Side-chain swaps in a nanobody against an Xcc1710-like protein

The target was an Xcc1710-like domain-containing protein from Gammaproteobacteria.

Target sequence: MKLHAEKGSGNYIQSATRDAVLISGTSYTLPVIVSVDRIITGWAPRPIADLKLDDFQMALDLAPEVILLGTGTLHRFASNRLVTTIMSRGVGFEVMANDAACRTYNVLAAEDRRVVAALLLGP

Starting nanobody, numbered sequentially along the chain: QVQLVESGGGLVRTGGSLRLSCAASGSTFDILFFKWYRQAPGLQREWIATILFSSFIWYASSVEGRFTGSRENEETVYLYLNNLEPEDTAVYYCEVLDIFSGEYYWGQGTQVTVSS

Modelled complex:
């Protein structure tokens, strides 16, 4: 078994519930954008059915290789147009429930990828 | 538990192409995160590609432009090796991470040999 020993250097996501995300010891009760060196509060996206590219400008400004959209406790779908629009910018875009998004974020961040998690709350 | 089978290796001449496949099977496939590695004789295992859940793929700089990954479904990924050179000779492995269990799984590897 190959060990992936890497020095933890930044924000990591400890848990996500319907109502909160615990990031590096701090609880966030509103939608939040997180990278290894930034936590952006005050992200006020449209509801998931109405998300557009400009809802991700704060995430895109962090120069990610990939954005993980966490859809809350349940997997919800983003429009195909949104997905293709973000990916046309050369940025990966993966949509999943928060449990998966948080675990994926922590793995990619530990591998020194420029990952950004944009986490919604709720169902 | 997850079992992985790589296939598609073989002997090819310089400039040739191969398609490798990695097929996962087992009791759980909720979220699988595929990686390709290779190991040449006497060298450390080298990461070459990471395939996320839908279609986003990272490549090592040593293979970018020549190798192309793809994901057929949640259980199967491919790696297309083009313009092969003798230095691409290695055993090629896939690795799967089950995101929910945190468990890593490796296949037995498939040999690629590139002759001049």
């Amino acid at each position: 078994m190959k060990l992936h020993a890497e020095k933890g250097s930044g924000n990591y996501i400890q848990s996500a519930t319907r109502d909160a995300v615990l990031i590096s010891g701090t609880s966030y009760t509103l939608p939040v954008i997180v990278s290894v060196d930034r936590i952006i509060t005050g992200w006020a996206p449209r509801p998931i059915a109405d998300l557009k590219l400009d809802d991700f400008q704060m995430a895109l400004d962090l120069a990610p290789e990939v954005i993980l959209l966490g859809t809350g406790t349940l997997h919800r779908f983003a429009s195909n147009r949104l997905v293709t629009t973000i990916m046309s910018r050369g940025v990966g875009f993966e949509v999943m429930a928060n449990d998966a998004a948080c675990r994926t974020y922590n793995v990619l961040a530990a591998e020194d990828r420029r990952v950004v998690a944009a986490l919604l709350l709720g169902p | 538990q997850v079992q992985l089978v790589e296939s598609g290796g073989g002997l090819v001449r310089t400039g040739g192409s191969l398609r490798l496949s990695c097929a996962a099977s087992g009791s759980t496939f909720d979220i699988l995160f595929f990686k390709w590695y290779r190991q040449a004789p006497g060298l450390q295992r080298e990461w070459i590609a990471t395939i996320l859940f839908s279609s986003f793929i990272w490549y090592a700089s040593s293979v970018e432009g020549r190798f192309t990954g793809s994901r057929e479904n949640e259980e199967t990924v491919y790696l297309y090796l083009n313009n092969l050179e003798p230095e691409d000779t290695a055993v090629y492995y896939c690795e799967v991470l089950d995101i929910f269990s945190g468990e890593y799984y490796w296949g037995q590897g498939t040999q690629v040999t590139v002759s001049s």

All structures and outcomes here were predicted by a model, and none was measured.

Round 1 made three swaps in CDR3: L to F at position 97, I to A at 99 and F to S at 100. Predicted affinity increased. The pose shifted, and F97 reached the target's R103 as well as V107, which the leucine had already touched. A99 and S100 both hydrogen-bonded to that arginine through their backbones, while binder F33 moved from target V107 and L108 to T104. Smaller side chains may have let the loop settle against this helix, though no swap could be credited alone. This design became the parent.

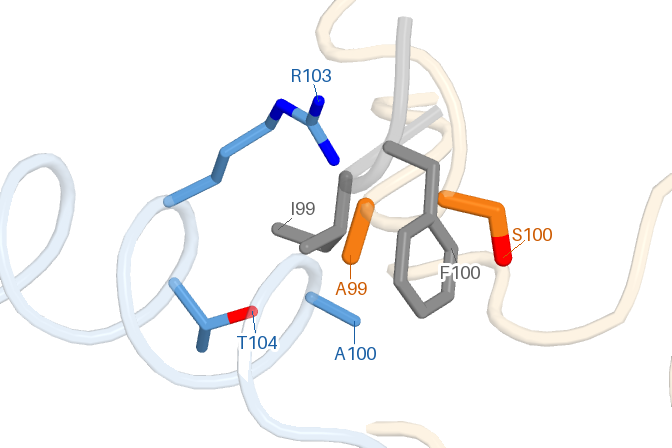
F100S and I99A near target A100, R103 and T104, with the old binder laid onto the new pose (old side chains gray, new ones orange, target residues blue). These views use one predicted model apiece and draw its polar contacts as dashes; the discussion ignores those that don't recur across predictions.

Round 2 tried K to R at position 35 in CDR1, with L to G at 52 and F to Y at 53 in CDR2. It ranked far worse than the parent. The nanobody docked differently: R35 formed a salt bridge with target E94, whereas the lysine had paired with E111, and Y53 now hydrogen-bonded to E111. Glycine lost the leucine's contacts with target V66 and E94, which may have helped unseat the binder.

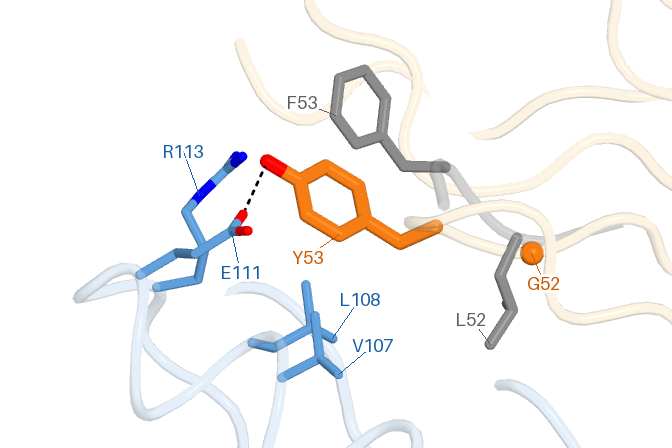
F53Y and L52G near target V107, L108, E111 and R113, with the old binder laid onto the new pose.

Round 3 went back to the parent for F to L at position 56 in CDR2 and A to I at 99. Predicted affinity decreased sharply. L56 lay against target V66 and G92 instead of V91 and G92, I99 kept the alanine's contacts, and binder F33 and F53 gained some. The contacts did not explain the drop.

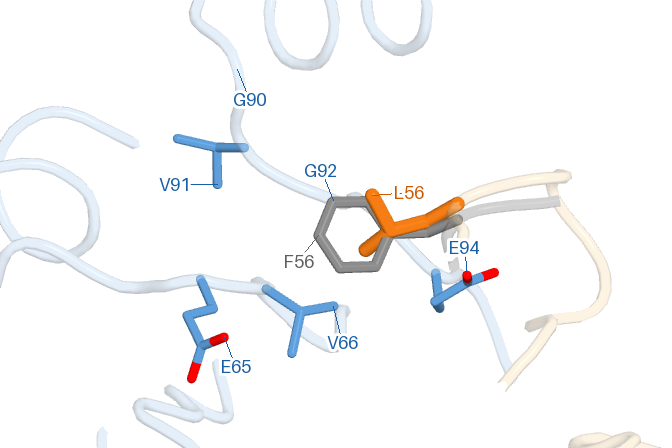
F56L beside target E65, V66, G92 and E94.

In round 4, CDR3 received A to L at position 99, S to K at 100 and S to E at 101, and the design ranked much worse. L99 added contact with target R103, but K100 lost the serine's backbone hydrogen bond to it, and E101 found no lasting partner. A lysine so near an arginine may have brought charge repulsion.

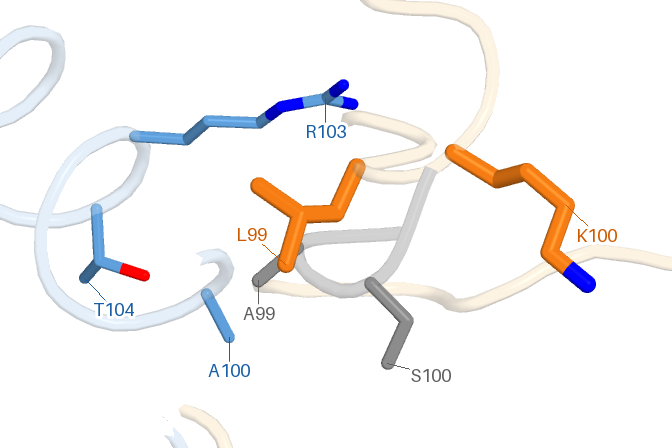
A99L and S100K beside target A100, R103 and T104.

Round 5 combined I to Y at position 31 in CDR1 with L to Y at 52 and W to P at 58 in CDR2. The result was a large decrease in predicted affinity. Both tyrosines made new hydrogen bonds, Y31 to target H75 and the A97 backbone, and Y52 to target E65. However, W58 had hydrogen-bonded to E65 and covered target V66, L108 and R113, while proline touched only E65. Losing that broad ring plausibly outweighed the gains.

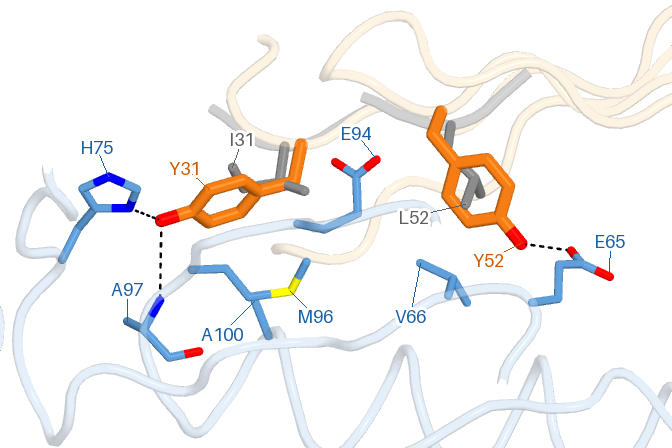
I31Y and L52Y among target E65, V66, H75, E94, M96 and A97.

With F to P at position 97 and A to V at 99, round 6 ranked far worse. Proline gave up the ring's contacts with target R103 and V107. V99 touched those residues instead, but the pose shifted and the backbone hydrogen bonds from binder positions 99 and 100 to R103 were gone. The loop had probably lost the shape they needed.

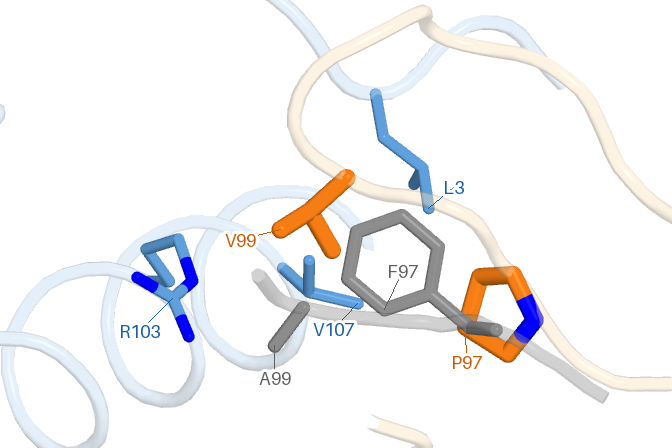
A99V and F97P near target R103 and V107, with the old binder laid onto the new pose.

Round 7 swapped I to L at position 31 and W to I at 58, and predicted affinity fell steeply. In a different pose, L31 lost the contact with target M96, and I58 sat against target A100, having left all the tryptophan's partners. Together with round 5, this suggested that W58 helped anchor the binder.

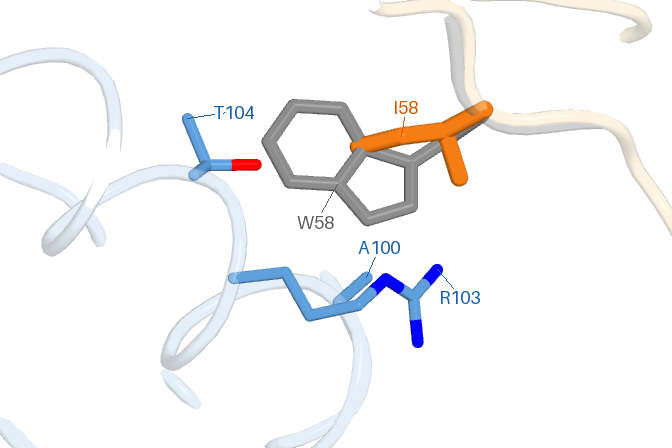
W58I near target A100, R103 and T104, with the old binder laid onto the new pose.

For round 8 the swaps were F to Y at position 97 and A to I at 99. This variant ranked much worse. Y97 only grazed target R103 and no longer rested on V107. I99 kept its backbone hydrogen bond to the arginine, but binder S100 lost its own. The added hydroxyl, the bulk at 99, or both may have disturbed the loop's fit.

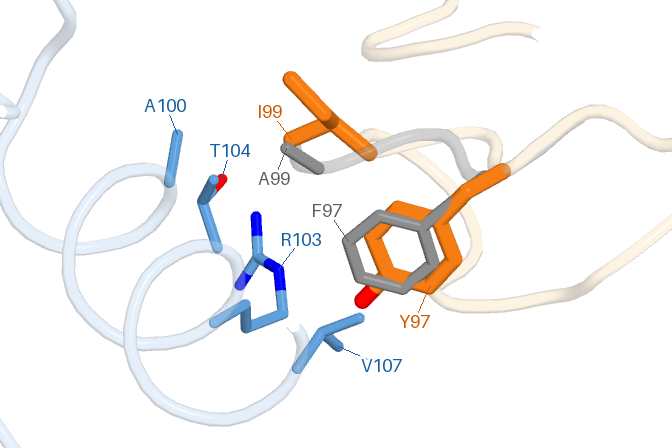
A99I and F97Y beside target A100, R103, T104 and V107.

Round 9 paired F to M at position 33 in CDR1 with G to P at 102 in CDR3. Predicted affinity dropped a long way. M33 touched target V107 in place of T104, and P102 made firmer contact with target R103 than glycine had. Those contacts offered no clear cause, although proline restricts the backbone and could have strained the loop.

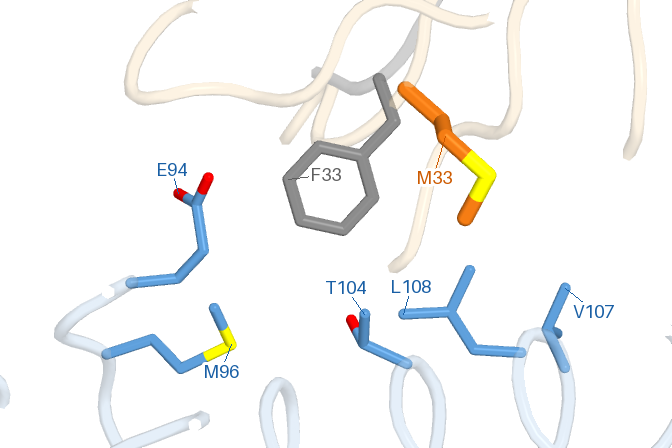
F33M beside target T104, V107 and L108.

Round 10, with F to V at position 33 and F to Y at 53, ranked worse. The shorter valine hardly reached target T104, where the ring had rested, and Y53 merely brushed target E94, as F53 had. Reduced reach at 33 was a possible cause.

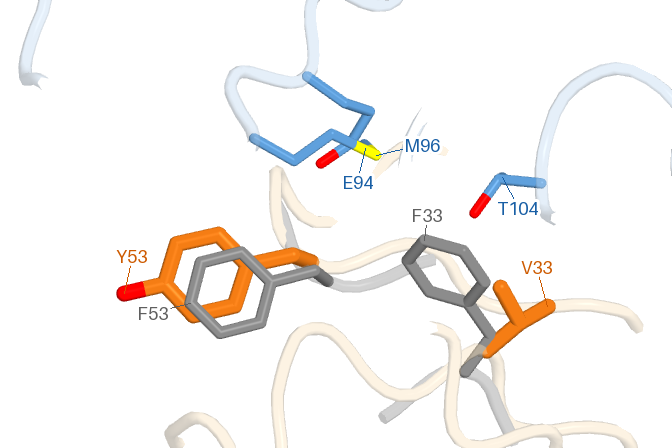
F33V and F53Y beside target E94, M96 and T104.

Round 11 introduced K to Y at position 35, F to Y at 97 and Y to F at 104 in CDR3. Predicted affinity decreased greatly. Y35 replaced the salt bridge to target E111 with a neutral hydrogen bond, probably a poorer match for a carboxylate. Y97 kept target V107 but lost R103, F104 lost a faint touch on V107, and binder A99 came away from target A100.

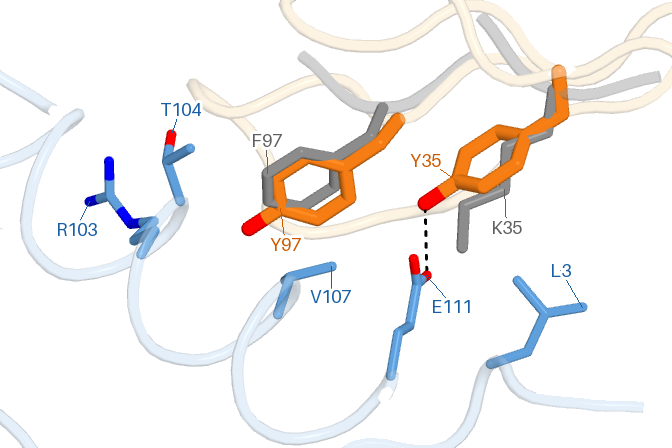
F97Y and K35Y beside target R103, V107 and E111.

Round 12 made S to A at position 54 in CDR2 and A to V at 99. It ranked far worse, and the model could not place the binder reliably, so new contacts were unknown. In the parent, S54 had hydrogen-bonded to target E94 through both backbone and side chain. Alanine lacks the hydroxyl, and valine again added bulk at 99, so either might have contributed.

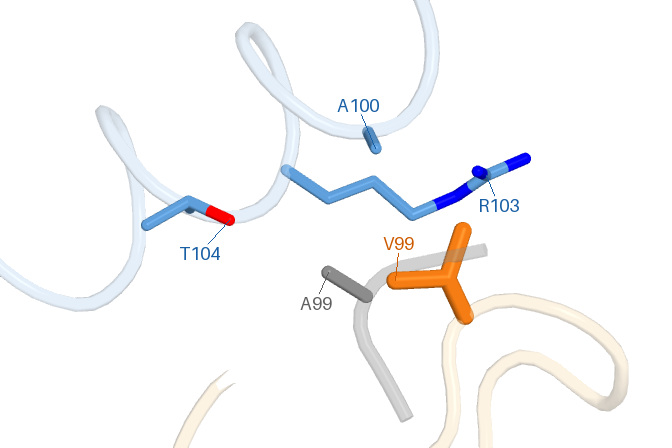
A99V near target A100, R103 and T104, with the variant laid onto the parent's pose.

Next, round 13 tried F to N at position 33 and F to Y at 53, which decreased predicted affinity heavily. The binding mode was again too uncertain to read. The parent's F33 had rested on target T104, near the greasy V107 and L108, where a short polar amide would probably fit poorly. Y53, present in rounds 2 and 10 too, was also a suspect.

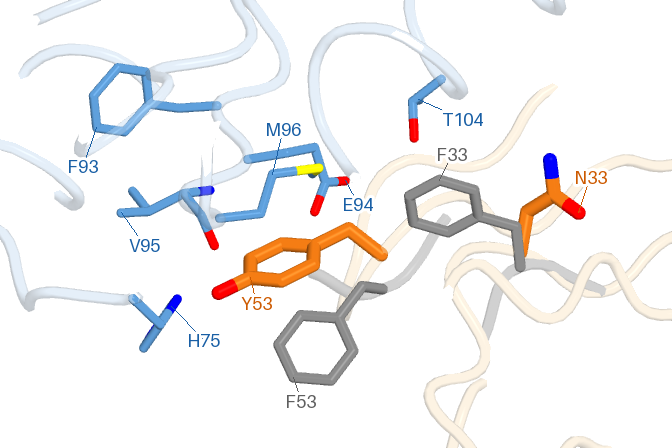
F53Y and F33N near target E94, M96 and T104, with the variant laid onto the parent's pose.

Round 14 brought I to Y at position 31, L to F at 52 and G to D at 102. The design ranked worse. Y31 repeated its hydrogen bonds to target H75 and A97, F52 extended the leucine's reach to target L68, T104 and L108, and D102 lay against target R103. Framework W47 lost contact with target R113, but the contacts otherwise left the decline unexplained.

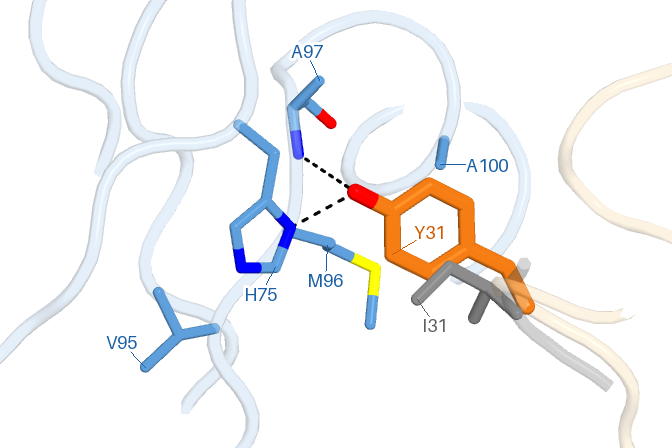
I31Y beside target H75, M96, A97 and A100.

Round 15 combined F to M at position 33 and F to L at 56. Predicted affinity increased, and this design became the parent. M33 left target T104 to skim V107 and L108, and L56 left target V91 and G92 to skim E65, V66 and E94. Binder F53 now lay against target E94, M96 and T104, although W47 lost R113. Removing two rings may have let F53 seat better. Both swaps had appeared in losing designs, so either they worked together or their earlier companions, P102 and I99, had done the damage.

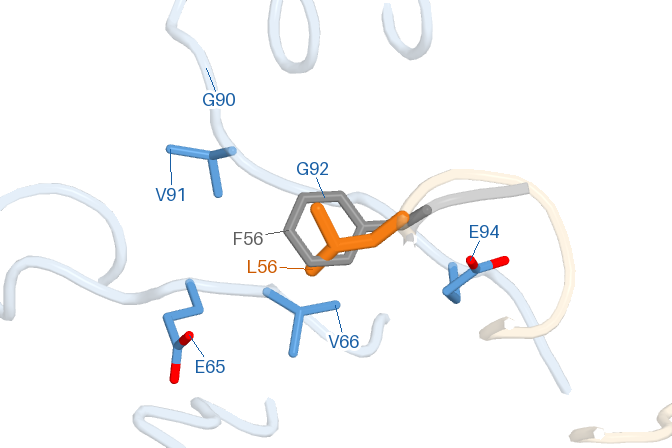
F56L beside target E65, V66, V91, G92 and E94.

Round 16 changed the new parent with M to F at position 33, S to K at 54 and A to I at 99. It ranked much worse, with no trustworthy docking to inspect. Lysine might seem to suit target E94, but it removed the serine's short hydroxyl, and position 99 was enlarged again. The effects could not be separated.

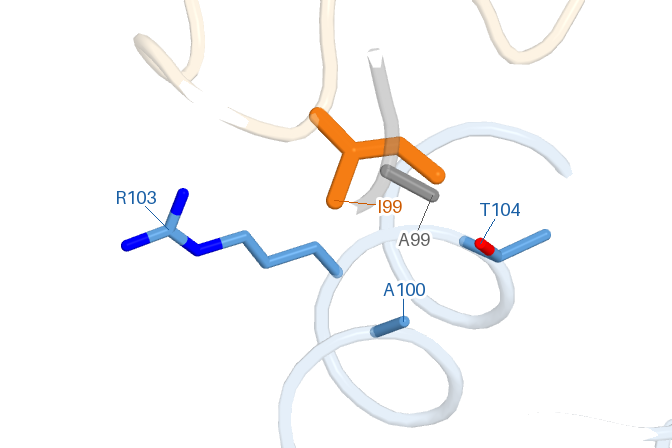
A99I beside target A100, R103 and T104.

The best design came from round 15 and ranked far better than the start, with a confidently predicted interface. It carried F to M at position 33, F to L at 56, L to F at 97, I to A at 99 and F to S at 100.

Final sequence: QVQLVESGGGLVRTGGSLRLSCAASGSTFDILMFKWYRQAPGLQREWIATILFSSLIWYASSVEGRFTGSRENEETVYLYLNNLEPEDTAVYYCEVFDASSGEYYWGQGTQVTVSS

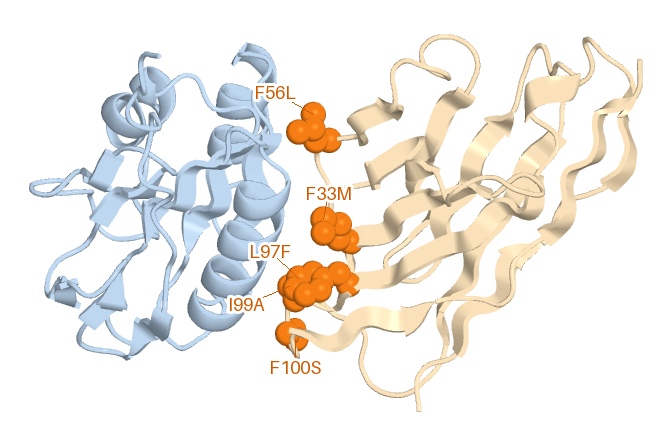
The final complex, with the target pale blue, the binder pale orange and side chains that differ from the start as orange spheres.

The predictions favored a binder that gripped both the target's strands and the helix around R103. In CDR2, that meant small hydroxyl side chains, S54 and S55, bonding to target E94, with hydrophobic L52 against V66, F53 against M96 and T104, and the large W58 spanning E65, V66, L108 and R113. In CDR1, I31 met target M96 and positively charged K35 paired with E111. In CDR3, F97 covered target R103 and V107, while small residues at 99 and 100 offered their backbones to R103. Flexible, nonpolar M33 and L56 were favored as a pair.

The predictions argued against enlarging position 99, replacing K35, S54 or W58, putting tyrosine at 53 or 97, and adding prolines to these loops. Every round changed several residues, so these were patterns rather than isolated effects, and extra contacts alone did not ensure higher predicted affinity.